Engineer: The target is a BolA family transcriptional regulator from a Marinimicrobia bacterium: MISEIEDLIKSKMNIVKISIADFSNNHKNHPGNSGGGHYQAVIISDDFKGLSLLERHKKIYSILGDLMQNEIHAFSMKTYTSDEFKNLDAQN

The starting minibinder is: SFAEAVAAVVEYFANTVELIAREHNYKELLKEPKALRKAFKKARSEGDVDALKDVFSSLNRLDIELIRKVDERDAAQ

Analyst: Every structure and binding effect discussed here is computed, not measured.

Engineer: Would A5->L + D71->H leave the binder holding the target any differently from the starting design?

Analyst: Yes, far more weakly, by prediction. Binder D71, on helix 3, forms a salt bridge with target K58, while A5, on helix 1, only grazes target F23. The variant cannot be placed reliably on the target. Losing the negative charge is a plausible cause, though the bulkier leucine may contribute. The starting design remains the current lead.

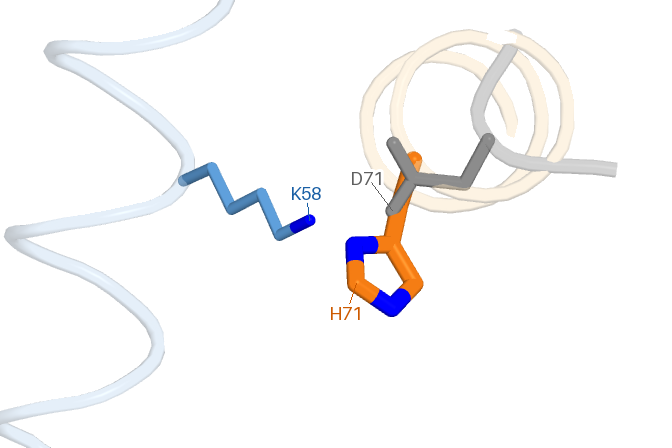
D71->H beside target K58, laid onto the earlier design's pose, with the old side chain gray, the new one orange and target residues blue. Here and below, any dashes link polar atoms that lie close in one sampled model; the text counts only contacts that most of the models share.

Engineer: Could you estimate whether T16->K + I20->H strengthens, weakens or preserves binding?

Analyst: It weakens it greatly, by this estimate. On binder helix 1, T16 rests against target L53, and I20 against target L53, L54 and H57. No dependable binding arrangement emerges after the swaps. A charged lysine and a polar histidine probably make poor partners for those two leucines.

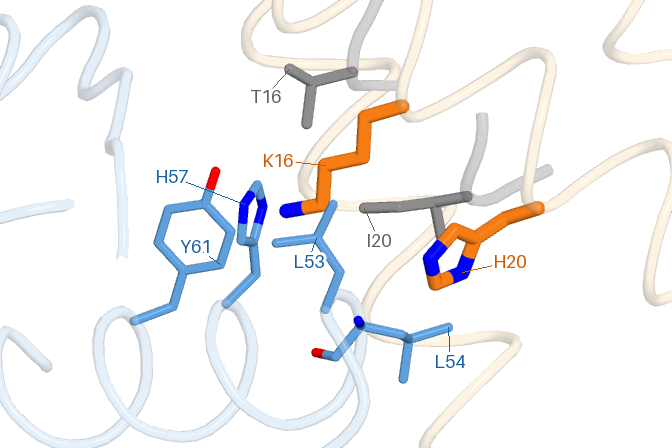
T16->K + I20->H laid onto the earlier pose, near target L53, L54, H57 and Y61.

Engineer: Which better describes I20->L + F56->Y: a stronger binder than the current lead, or a weaker one?

Analyst: Neither; its predicted binding is about equal. On binder helix 3, Y56 keeps the phenylalanine's contacts with target H38, A74 and S76, and adds hydrogen bonds to S76 and the Y39 backbone. Binder L20 keeps target L53 and L54 but loses H57. The effects may cancel or both be small, and neither swap is kept.

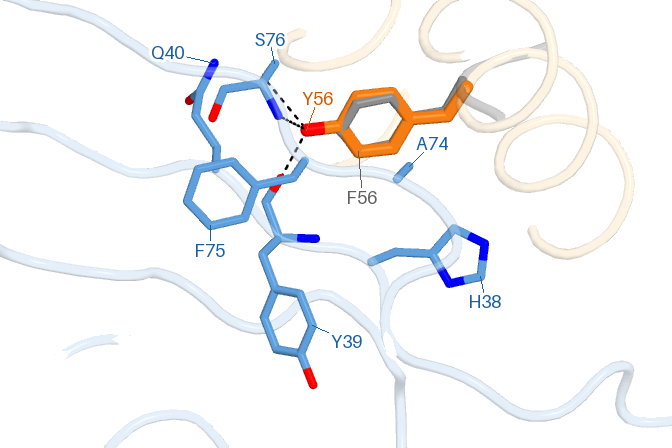
F56->Y among target H38, Y39, A74 and S76.

Engineer: Does the F13->V + V70->F variant lose affinity?

Analyst: Yes, much of its predicted affinity is lost. In the current lead, binder F13 lies against target S76, and binder V70 against target L54. The variant has no trustworthy placement, so I can only infer that valine leaves a hollow on helix 1, that phenylalanine crowds L54 from helix 3, or both.

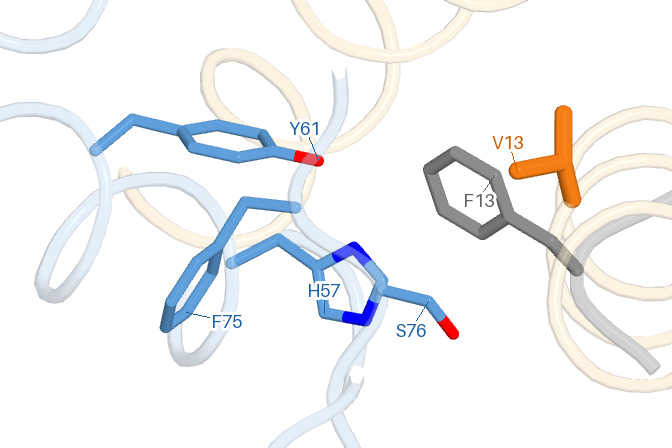
F13->V laid onto the earlier pose, with target H57, Y61, F75 and S76.

Engineer: Should I expect I20->L + N60->S to boost binding?

Analyst: No, expect essentially no change. Binder N60, on helix 3, touches target A74 and hydrogen-bonds to the backbone of target F75. The smaller serine keeps that bond without the A74 contact. Binder L20 again misses target H57, but other contacts appear, including binder F13 with target F75, and may compensate. The current lead stands.

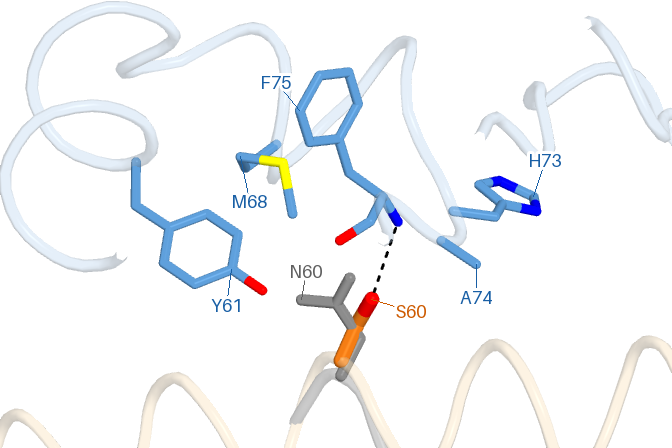
N60->S near target H73, A74 and F75.

Engineer: Is it true that I20->E + H24->Q would leave binding unaffected?

Analyst: No, predicted binding drops sharply. Binder I20 and H24, a helical turn apart, both cover target L54, and the variant finds no convincing fit. Glutamate would bring a charge against target L53 and L54, which is probably costly, although the glutamine's share cannot be separated.

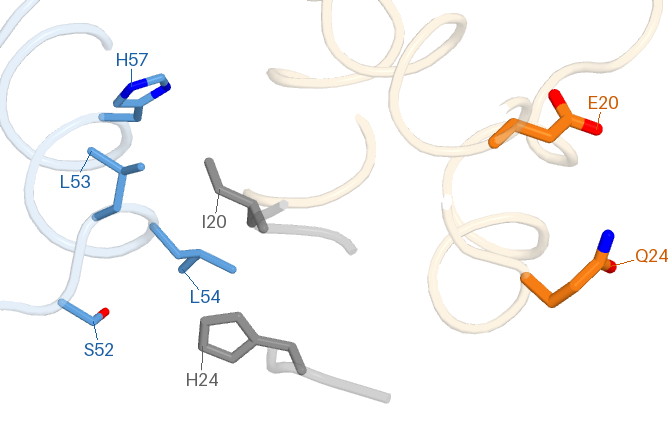
I20->E + H24->Q laid onto the earlier pose, facing target S52, L53, L54 and H57.

Engineer: Would E32->T + N60->T bind any differently from the current lead?

Analyst: Yes, more strongly, as modelled. Binder position 32 lies in a loop and has no lasting target contact with either side chain. T60 retains the contact with target A74 and the bond to the F75 backbone. Elsewhere, binder F13, F56 and D63 gain packing against target F75, Y39 and H57, respectively. Compact, branched threonine may help the helix seat better, but a loop effect cannot be excluded. This becomes the current lead, with both swaps carried forward.

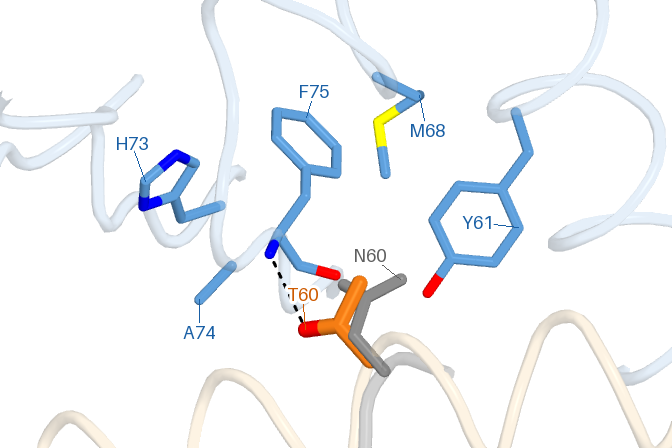
N60->T near target Y61, H73, A74 and F75.

Engineer: What is your best estimate for I20->P + I67->T: does it strengthen, weaken or preserve binding?

Analyst: It weakens it severely, by this estimate. Binder I67, on helix 3, nestles among target L54, H57, K58 and Y61, and binder I20 meets the same target helix. The variant's position on the target is uncertain. Proline probably distorts helix 1, while threonine offers less nonpolar surface than isoleucine.

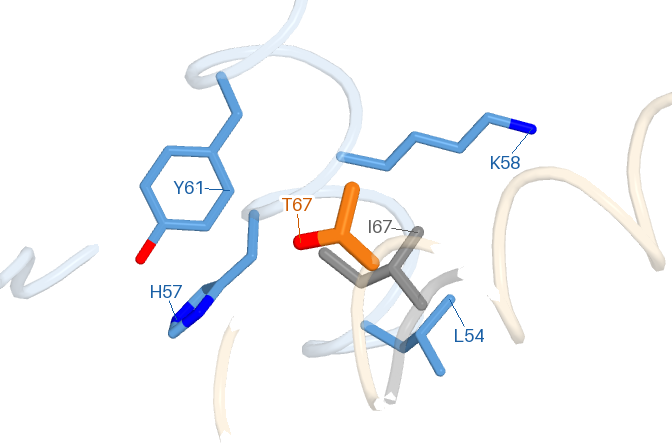
I67->T laid onto the earlier pose, among target L54, H57, K58 and Y61.

Engineer: Is K53->L + I67->E a stronger binder than the current lead, or a weaker one?

Analyst: A far weaker one, in the prediction. Binder K53, on helix 3, hydrogen-bonds to the backbone of target S24 and leans on target H38. Leucine's side chain cannot make that bond, and glutamate at 67 would put a charge beside target L54. Either could explain why no reliable complex emerges.

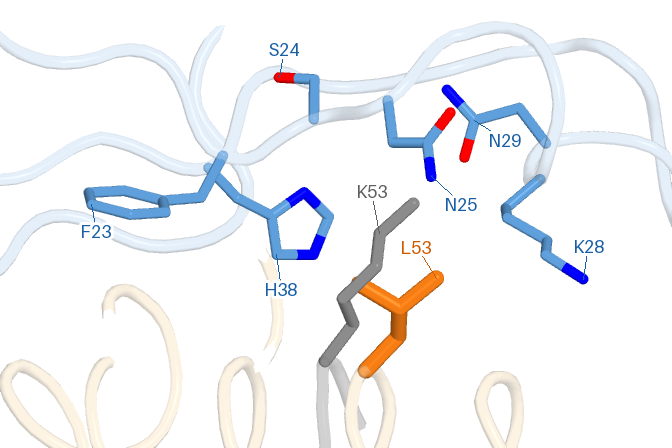
K53->L laid onto the earlier pose, near target F23, S24, N25 and H38.

Engineer: Does I20->Y + H24->W cost affinity?

Analyst: Yes, the computed loss is large. Binder Y20 touches only target L54, giving up L53 and H57, and W24 loses the histidine's hold on L54. Farther along helix 1, binder V6 and V9 lose target F23, and F13 loses target F75. That suggests the large rings displace the helix, so shape seems to matter here as well as hydrophobicity.

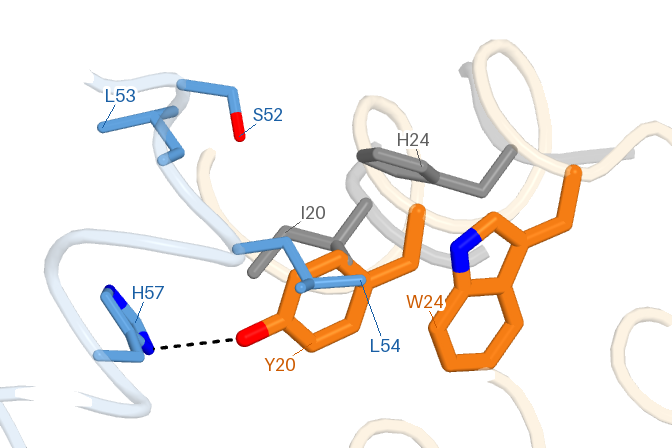
I20->Y + H24->W beside target S52, L53, L54 and H57.

Engineer: Should I expect a boost from Y12->D + K53->R?

Analyst: Yes, a boost is predicted. Binder R53 hydrogen-bonds to the backbone of target F23 as well as S24, and lies against both, along with N25 and H38. Arginine's broad, donor-rich end suits a loop's exposed carbonyls. On helix 1, Y12 rests on target K78, whereas D12 only brushes K78 and Q40. The contacts point toward arginine, though neither swap is tested alone. Both are carried into the current lead.

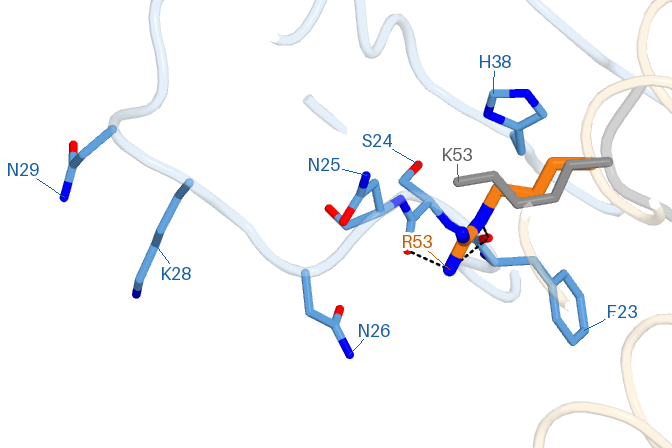
K53->R near target F23, S24, N25 and H38.

Engineer: Is it true that I20->L + D63->E would leave binding as it is?

Analyst: No, modelled binding drops. Binder D63, on helix 3, hydrogen-bonds to target H57 and Y61. E63 keeps both bonds and also presses against H57, while L20 loses H57 and binder F13 loses target F75. Since I20->L appears in two earlier neutral variants, I suspect the longer glutamate, though those variants had a different background.

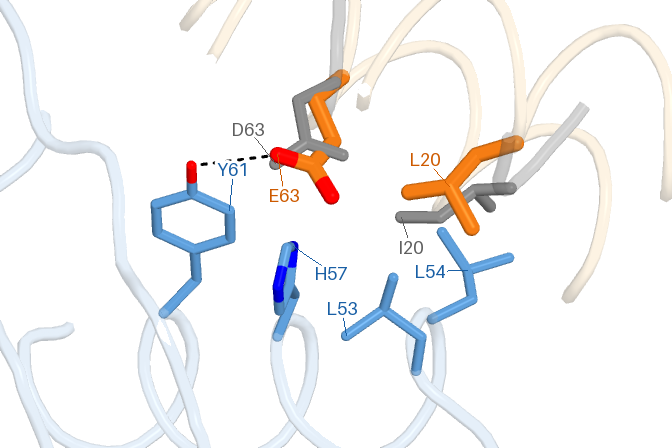
I20->L + D63->E with target L53, L54, H57 and Y61.

Engineer: Would V6->N + I64->W change how the binder holds the target?

Analyst: Yes, it is predicted to bind far more weakly. Binder V6, on helix 1, sits against the ring of target F23, which the polar asparagine scarcely reaches. On helix 3, I64 contacts target Y61, but tryptophan meets target M68 and Q69 instead. The new contacts apparently cannot replace snug packing on the two aromatic rings.

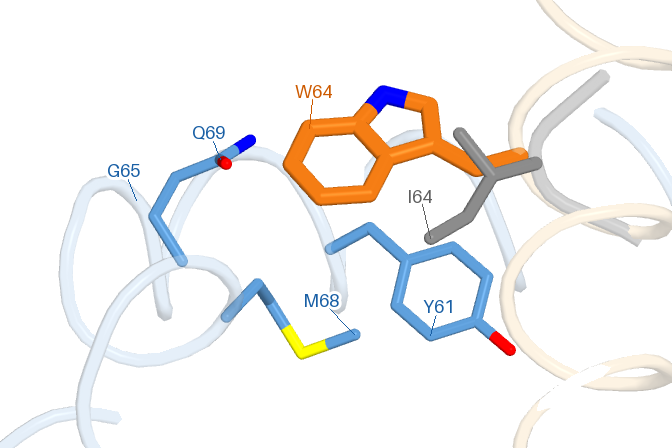
I64->W near target Y61, G65, M68 and Q69.

Engineer: By your estimate, does K41->R + D63->E strengthen, weaken or preserve binding?

Analyst: It weakens predicted binding. Binder position 41, on helix 2, makes no steady contact with the target before or after. E63 again bonds to target H57 and Y61, and binder F13 again loses target F75. The repetition suggests that glutamate's extra length shifts the fit even though the hydrogen bonds survive.

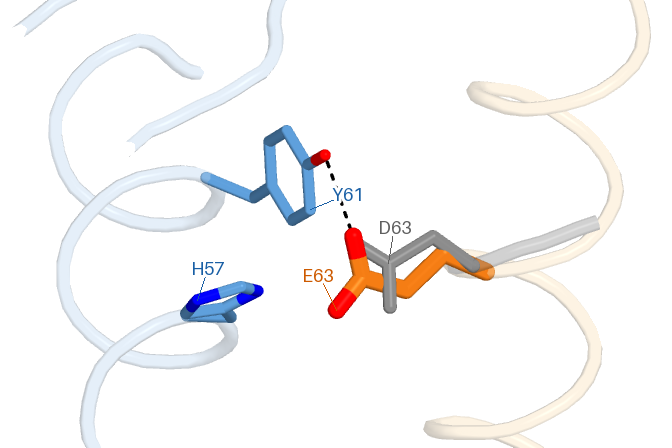
D63->E beside target H57 and Y61.

Engineer: Which describes R53->G + F56->W: stronger than the current lead, or weaker?

Analyst: Weaker, as computed. Binder W56 extends to target F23 and Q40 and hydrogen-bonds to target S76. However, G53 gives up arginine's grip on the target's F23 to N25 loop, making only a backbone bond to target H38, and binder S57 loses its own bond to H38. Glycine also tends to loosen helices. These costs may outweigh anything the larger ring adds.

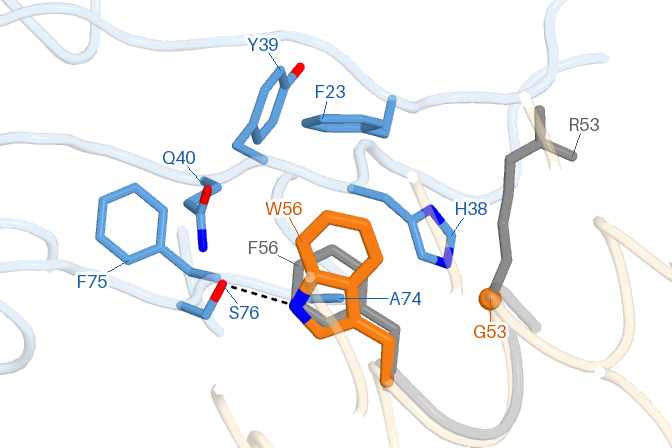
R53->G + F56->W with target F23, H38, Y39, Q40 and S76.

Engineer: Does the F2->V + S57->Y variant lose affinity?

Analyst: Yes, predicted affinity falls. Binder F2, at the start of helix 1, touches target F23, and the shorter valine loses that contact. Binder S57, on helix 3, hydrogen-bonds to target H38 and the H73 backbone, whereas tyrosine merely leans on H73. Either loss could account for the decline, and the current lead stays.

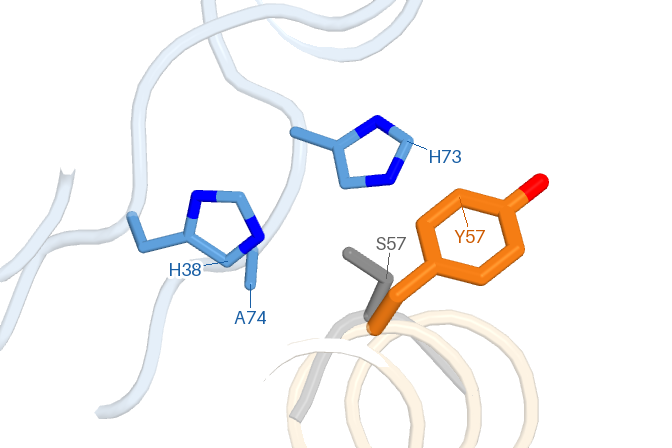
S57->Y near target H38, H73 and A74.

Engineer: Which design comes out best overall?

Analyst: The one carrying Y12->D + E32->T + K53->R + N60->T. It has a confidently modelled interface and is predicted to bind better than the start: SFAEAVAAVVEDFANTVELIAREHNYKELLKTPKALRKAFKKARSEGDVDALRDVFSSLTRLDIELIRKVDERDAAQ

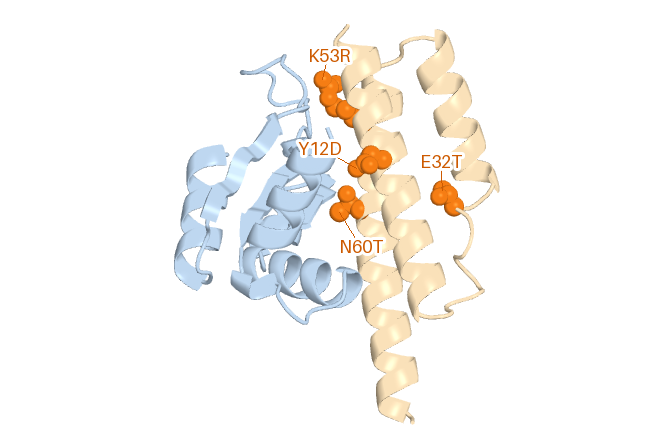
The final complex, with the target pale blue, the binder pale orange and side chains that differ from the start as orange spheres.

Engineer: What does this target want from a binder?

Analyst: The predictions favor well-fitted nonpolar side chains along binder helices 1 and 3. Binder F2, V6 and V9 cover target F23, while the rings of F13 and F56 lie on the target's strands. Binder T16, I20, H24, I64, I67 and V70 cover the target helix from L53 to Y61, with medium-sized aliphatic residues apparently best at 20, 64 and 67.

They also favor precise polar contacts: arginine at binder 53 for the target's loop backbone, serine at 57 for target H38 and H73, threonine at 60 for the target F75 backbone, aspartate at 63 for target H57 and Y61, and an acid at 71 for target K58.

Because the swaps come in pairs, each preference is an inference. Binder L20, Y56 and S60 look tolerable. The predictions argue against charges facing the target's leucines, proline or bulky rings at 20, tryptophan at 24 or 64, shrinking F2 or F13, lengthening D63, and removing the side-chain hydrogen bonds at 53 and 57.